A binder for this site on a LexA family protein from Streptomyces has to cover a surface with few aliphatic groups. Tyrosines and a histidine lie among long, positively charged side chains and small polar ones, so burying ring faces has to be reconciled with satisfying charges and hydrogen bonds. All structures and outcomes here came from prediction, not measurement, and real binding may differ.

Target sequence: MVRSKHDYLTANQQQLLRGIRQWIAEHGEAPTVKELTECGPLNSQSSVHYQLRELEAKGAIVRERYTARGIRLR

Starting binder, a helical miniprotein of 89 residues: SSIEEIEEYVNEIAEGFKNLMNNGNASKKEAKQFLAVIEDEREYAEEELEELEAEEEANEEEKELKRKMIKEFEEFIEQLKKKIKKLEQ

Predicted starting complex, target first:
Amino acid sequence: MVRSKHDYLTANQQQLLRGIRQWIAEHGEAPTVKELTECGPLNSQSSVHYQLRELEAKGAIVRERYTARGIRLR
Amino acid sequence: SSIEEIEEYVNEIAEGFKNLMNNGNASKKEAKQFLAVIEDEREYAEEELEELEAEEEANEEEKELKRKMIKEFEEFIEQLKKKIKKLEQ
Repeated sequence: MVRSKHDYLTANQQQLLRGIRQWIAEHGEAPTVKELTECGPLNSQSSVHYQLRELEAKGAIVRERYTARGIRLR
Repeated sequence: SSIEEIEEYVNEIAEGFKNLMNNGNASKKEAKQFLAVIEDEREYAEEELEELEAEEEANEEEKELKRKMIKEFEEFIEQLKKKIKKLEQ
């Protein structure tokens, strides 16, 4: 019955999600938008913001509002 | 969340706004995408403020911080809409 939400992710979204997982594994905390922008593949903070919104809407992440390190893995 | 955490959160969004507005090559698509981000954040903040205003014991400092956030996001939204309109010309 259950389809993985990841089946609907674009290539950039999949890569961003992998980057988030890797950052948390290495640092023990969520990355900021600036840190994700510096890691790639997206070129700008506004693009990272948008893709995080899309990942959240697709259920790939959860975000705590009002914290810069609010990205949480499901 | 501490006031400091909320301020850092808002500053991160403001930084994205500044970078987009200062980028002479930013596309209409990029501006519309970021507009959607800010509109979502404004809506969340407004919903939370409404809940806080309904609570008798809600912290006045927290309410004021959210009002300030909402005003700042509304200013970003206004400027983004103007930028999109110019890019459509």

### Step 1: Position 5

Changing the binder's glutamate 5 to valine made the modelled interaction weaker. Glu5, in the first helix, had only grazed the target's Tyr66 and Thr67, whereas valine rested against Thr67. The closer contact did not pay, possibly because a β-branched residue suits a helix less well.

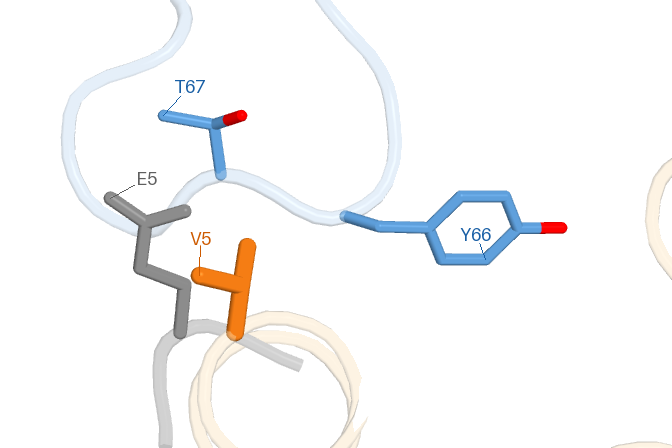
Glutamate 5 to valine near target Tyr66 and Thr67, with the old side chain gray, the new one orange and target residues blue. Each close-up shows one of several predicted models, with close polar atoms joined by dashes; only those that persist from model to model count as bonds in the text.

### Step 2: Position 33

Glutamine 33 to isoleucine, in the binder's second helix, was strongly disfavored by the calculation. Glutamine had lain against the target's Tyr50, but the variant could not be placed reliably. Perhaps this spot needs a slender side chain with a neutral, polar tip.

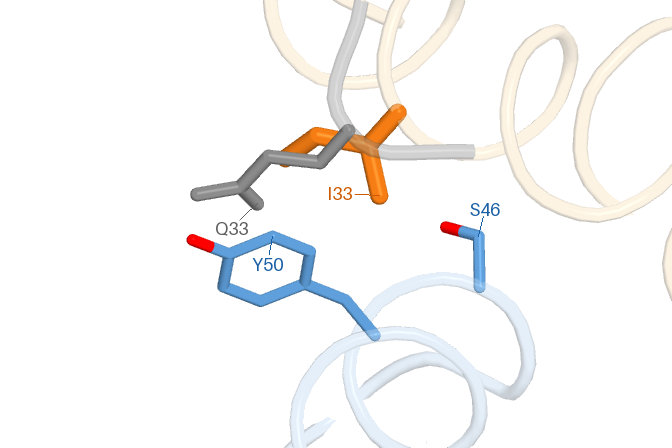
Glutamine 33 to isoleucine, with target Ser46 and Tyr50.

### Step 3: Positions 9 and 20

With tyrosine 9 to arginine and leucine 20 to valine, the binder was much less likely to bind, by the model. In the first helix, Tyr9 had covered the target's Tyr66 and Thr67, and Leu20 had reached its Ser46. No dependable arrangement emerged, and either the lost ring or the shorter aliphatic chain could have been responsible.

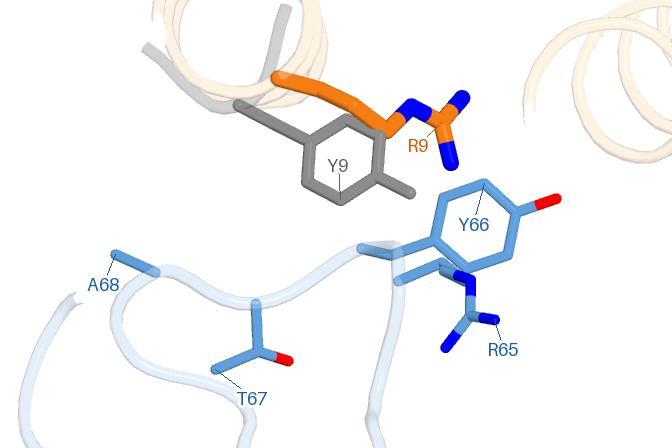
Tyrosine 9 to arginine, with target Arg65, Tyr66, Thr67 and Ala68.

### Step 4: Positions 36 and 44

Alanine 36 to leucine together with tyrosine 44 to tryptophan strengthened the modelled interaction, and this variant became the current lead. Both sit in the second helix. Alanine had hardly reached the target's Arg53, while leucine lay against it. Tryptophan gave up tyrosine's hydrogen bond to the target's Arg65 but contacted both Arg65 and Tyr66, and the binder's Glu48 lost its hydrogen bond to Tyr66. Extra nonpolar contact along the arginines plausibly outweighed those losses, though neither change can be credited alone.

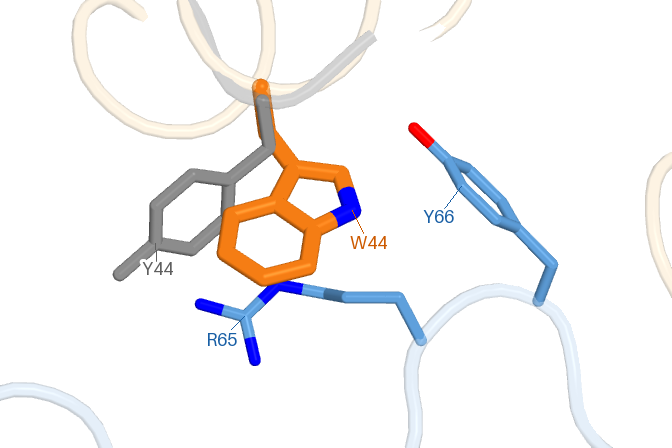
Tyrosine 44 to tryptophan, with target Arg65 and Tyr66.

### Step 5: Position 12

Glutamate 12 to aspartate left the modelled interaction about the same, so the current lead stayed. From the first helix, Glu12 had touched the target's Val33 and hydrogen-bonded to its backbone. The shorter aspartate lost that reach but kept a backbone hydrogen bond with the target's His49. The binder's Tyr9 gained contact with Thr67, which may have compensated.

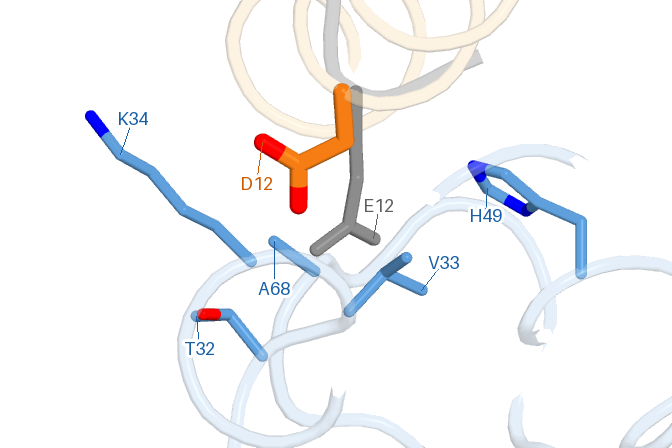
Glutamate 12 to aspartate, with target Thr32, Val33, Lys34, His49 and Ala68.

### Step 6: Positions 15 and 33

The calculation strongly disfavored glutamate 15 to threonine combined with glutamine 33 to phenylalanine. Glu15, in the first helix, had skimmed the target's Lys34 and Gln45, and threonine skimmed only Gln45. Phenylalanine still met the target's Tyr50, so the contacts do not explain so large a drop. Losing the glutamine amide is a suspect, given step 2, but threonine may have contributed.

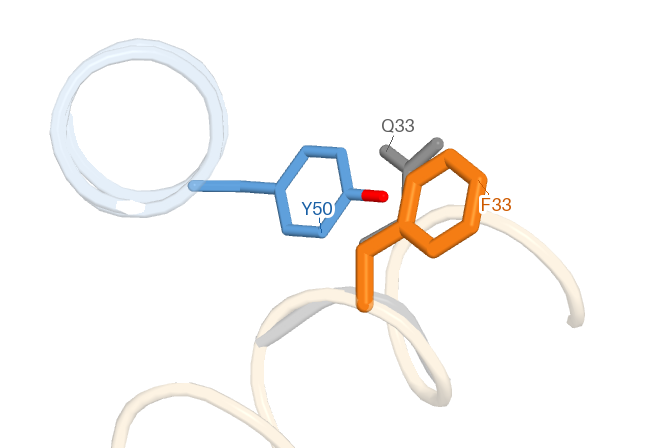
Glutamine 33 to phenylalanine, with target Tyr50.

### Step 7: Positions 12 and 48

Pairing glutamate 12 to arginine with glutamate 48 to tyrosine made the modelled interaction far weaker. Glu12 had engaged the target's Val33 and His49, and Glu48, in the second helix, had leaned on its Tyr66. The variant's placement was uncertain. Removing two acids and adding a positive charge probably suited this basic surface poorly.

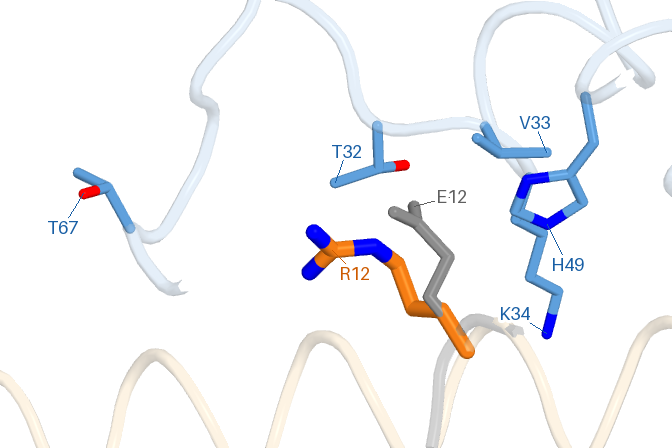
Glutamate 12 to arginine, overlaid on the earlier design's pose, with target Thr32, Val33, Lys34, His49 and Thr67.

### Step 8: Positions 33 and 41

Glutamine 33 to glutamate plus glutamate 41 to alanine left the binder far less likely to bind, by the model, which found no trustworthy complex. One change put a charge where glutamine had met the target's Tyr50. The other removed the second-helix acid that had formed a salt bridge with the target's Arg65. Either could have been costly.

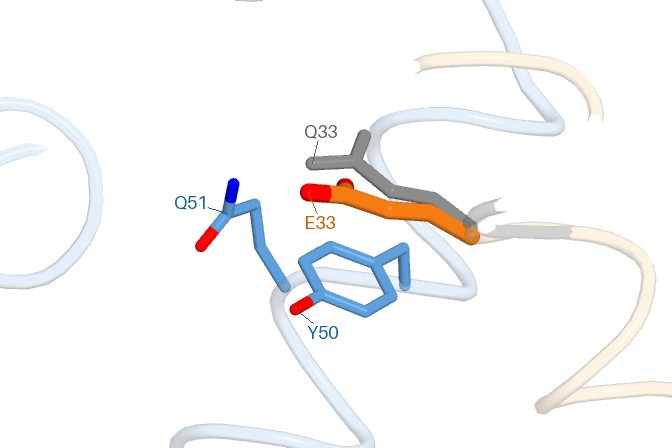
Glutamine 33 to glutamate, overlaid on the earlier design's pose, with target Tyr50 and Gln51.

### Step 9: Position 9

On its own, tyrosine 9 to leucine greatly weakened the modelled interaction. In the current lead, Tyr9 had hydrogen-bonded to the target's Arg65 and nestled against both Arg65 and Tyr66. Leucine kept only Tyr66. The binder's Ser1 also lost its hydrogen bonds to Thr67 and the Tyr66 backbone, and Glu12 lost its bond to the Val33 backbone, although Glu48 regained one to Tyr66. The tyrosine apparently helped seat the start of the first helix.

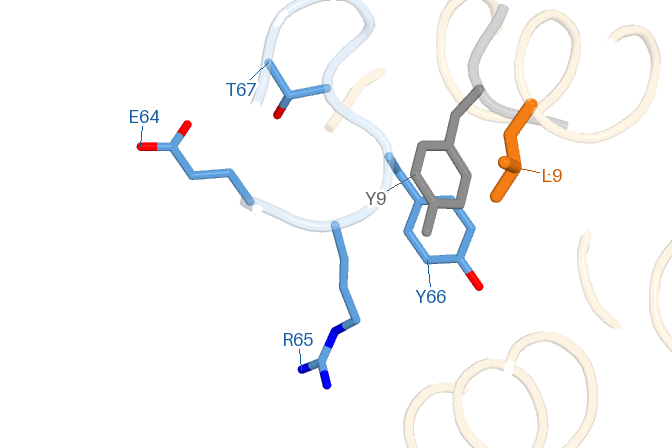
Tyrosine 9 to leucine, with target Glu64, Arg65, Tyr66 and Thr67.

### Step 10: Positions 9 and 41

Tyrosine 9 to phenylalanine with glutamate 41 to tyrosine was disfavored by the calculation. Phenylalanine, like leucine, kept the target's Tyr66 but lost Arg65. Tyr41 traded the Arg65 salt bridge for a hydrogen bond to the target's Arg63. Among other shifts, the binder's Glu15 gained a salt bridge to Lys34 and its Leu36 left Arg53. The drop was milder than with leucine, hinting that the ring helps, but the second change clouds that comparison.

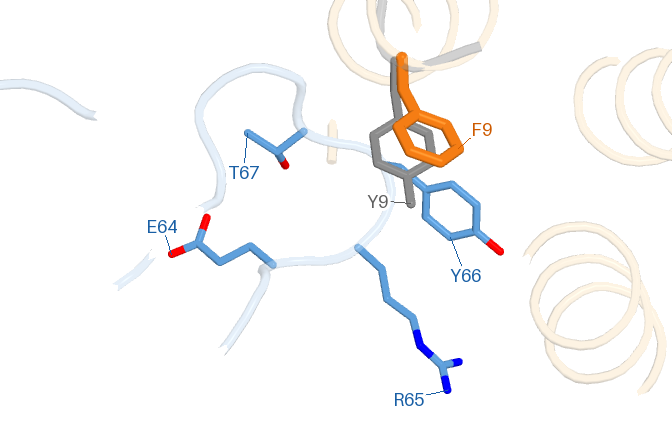
Tyrosine 9 to phenylalanine, with target Glu64, Arg65, Tyr66 and Thr67.

### Step 11: Position 48

After glutamate 48 to aspartate, the binder was more likely to bind, by the model, and the change was carried forward. Glutamate had simply rested against the target's Tyr66. Aspartate kept that contact, hydrogen-bonded to Tyr66 and formed a salt bridge with the target's Arg65, while the binder's Tyr9 picked up Thr67. As the charge was unchanged, the shorter chain probably positioned the carboxylate better.

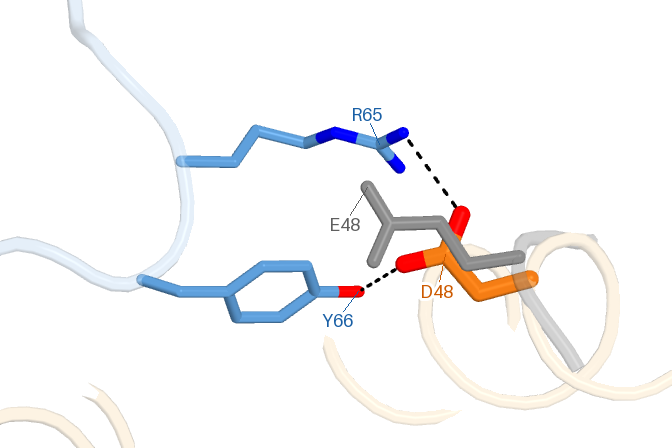
Glutamate 48 to aspartate, with target Arg65 and Tyr66.

### Step 12: Position 19

Asparagine 19 to glutamate was favored by the calculation and joined the current lead. From the first helix, asparagine had only brushed the target's Gln45. The longer glutamate lay along Ser44 and Gln45 and hydrogen-bonded to the Gln45 backbone, and the binder's Tyr9 shifted its contact from Thr67 to Arg65. Gln45 lies at the start of a target helix, where free backbone NH groups would be expected to welcome a carboxylate.

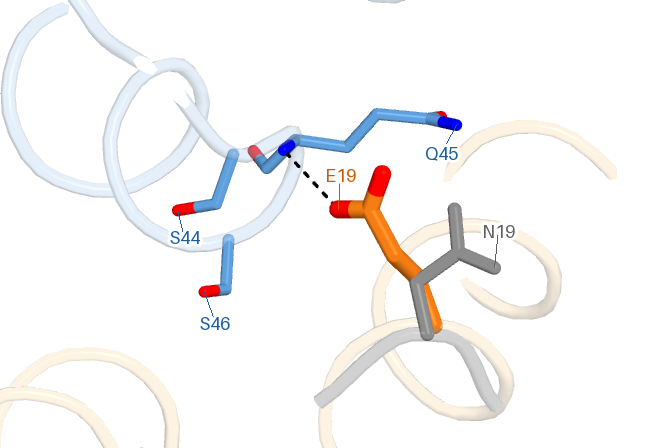
Asparagine 19 to glutamate, with target Ser44, Gln45 and Ser46.

### Step 13: Position 37

The modelled interaction became far weaker with valine 37 to arginine. Valine, in the second helix, had fitted among the target's His49, Tyr50 and Arg53. The variant had no credible placement, so the cause must be inferred: arginine was probably too long for the space and repelled by Arg53.

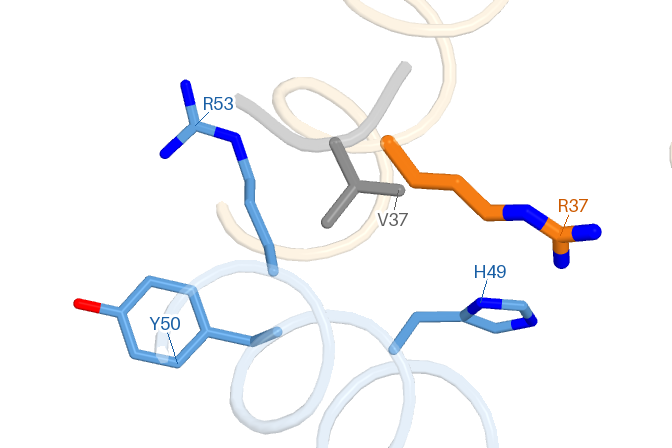
Valine 37 to arginine, with target His49, Tyr50 and Arg53.

### Step 14: Position 16

Glycine 16 to alanine made no appreciable difference in the calculation and was not kept. Glycine, in the first helix, had made marginal contact with the target's Gln45 and Ser46, and the added methyl settled against Gln45. Any benefit may have been offset elsewhere, since the binder's Glu12 lost its backbone hydrogen bond with His49, Ser1 contacted Tyr66 less, and Tyr9 traded Arg65 for Thr67.

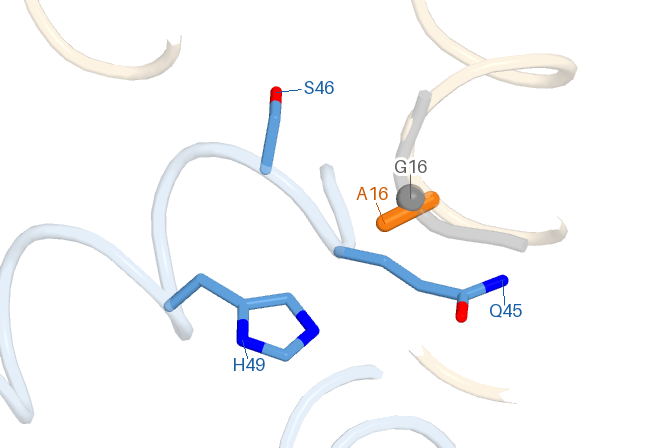
Glycine 16 to alanine, with target Gln45, Ser46 and His49.

### Step 15: Position 15

With glutamate 15 to aspartate, the binder was about as likely to bind, by the model, and the current lead stood. Glutamate had been at the fringe of the target's Lys34 and Gln45, and aspartate stayed loosely near Gln45 alone. Either acid seemed adequate at this edge.

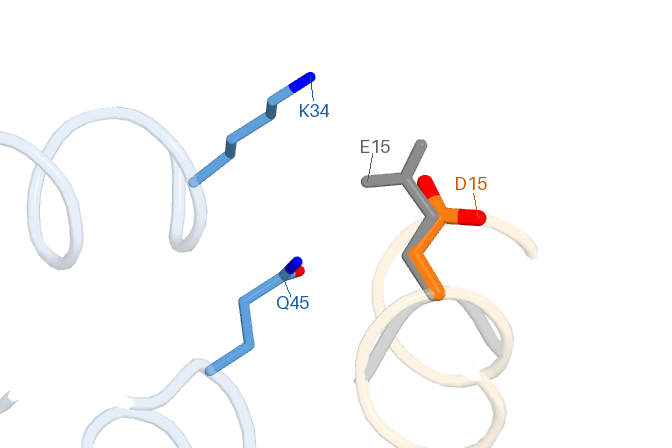
Glutamate 15 to aspartate, with target Lys34 and Gln45.

### Step 16: Positions 30 and 66

Glutamate 30 to proline alongside lysine 66 to arginine weakened the modelled interaction. Glu30, early in the second helix, had hydrogen-bonded to the target's Ser44, whereas proline held no lasting contact. At binder position 66, in the third helix, both side chains only grazed the target's Tyr66. The binder's Leu20 also left Ser46, and Tyr9 left Arg65. Proline looks the likelier cause, though it was not tested alone.

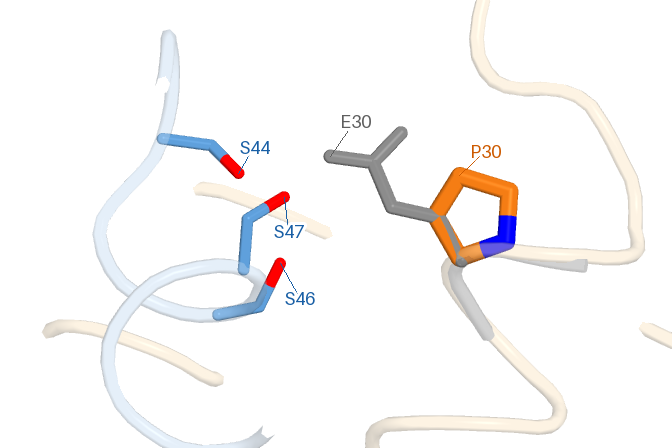
Glutamate 30 to proline, with target Ser44, Ser46 and Ser47.

### The resulting design

The best design came from step 12 and combined alanine 36 to leucine, tyrosine 44 to tryptophan, glutamate 48 to aspartate and asparagine 19 to glutamate. The calculation strongly favored it over the start and placed it confidently. The salt bridges seen earlier to the target's Arg65 were not evident in this final model, so they deserve some caution.

Final sequence: SSIEEIEEYVNEIAEGFKELMNNGNASKKEAKQFLLVIEDEREWAEEDLEELEAEEEANEEEKELKRKMIKEFEEFIEQLKKKIKKLEQ

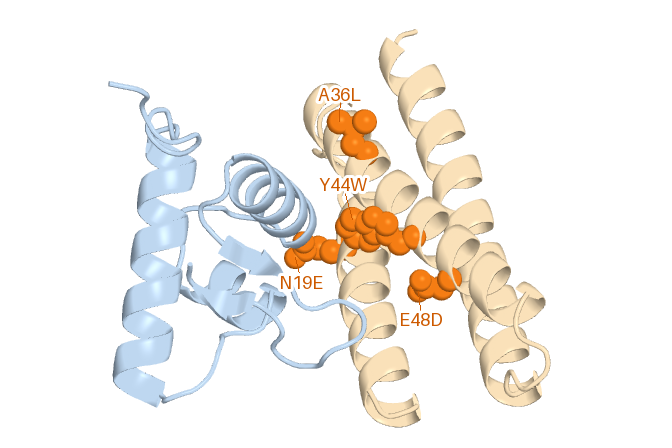
The whole final complex, with the target pale blue, the binder pale orange and side chains that differ from the start as orange spheres.

### What this target wants

Around the target's His49, Tyr50 and Arg53, the predictions favor a compact nonpolar residue at binder position 37 and glutamine at 33, supported by Phe34, Leu36 and an Asp40 salt bridge. At the target's Arg65 and Tyr66, they favor tyrosine at binder position 9 and a short acid at 48, with tryptophan at 44 having helped in combination with Leu36. Near the target's Ser44 and Gln45, they favor glutamate at binder position 19 and probably at 30. Binder positions 12 and 15 accepted either acid, and 16 accepted alanine.

The predictions argue against arginine at binder position 37, valine at 5, and every replacement tried for Tyr9 or Gln33, although several of those came with a second change. More tentatively, they discourage removing acids or adding positive charge opposite this basic surface.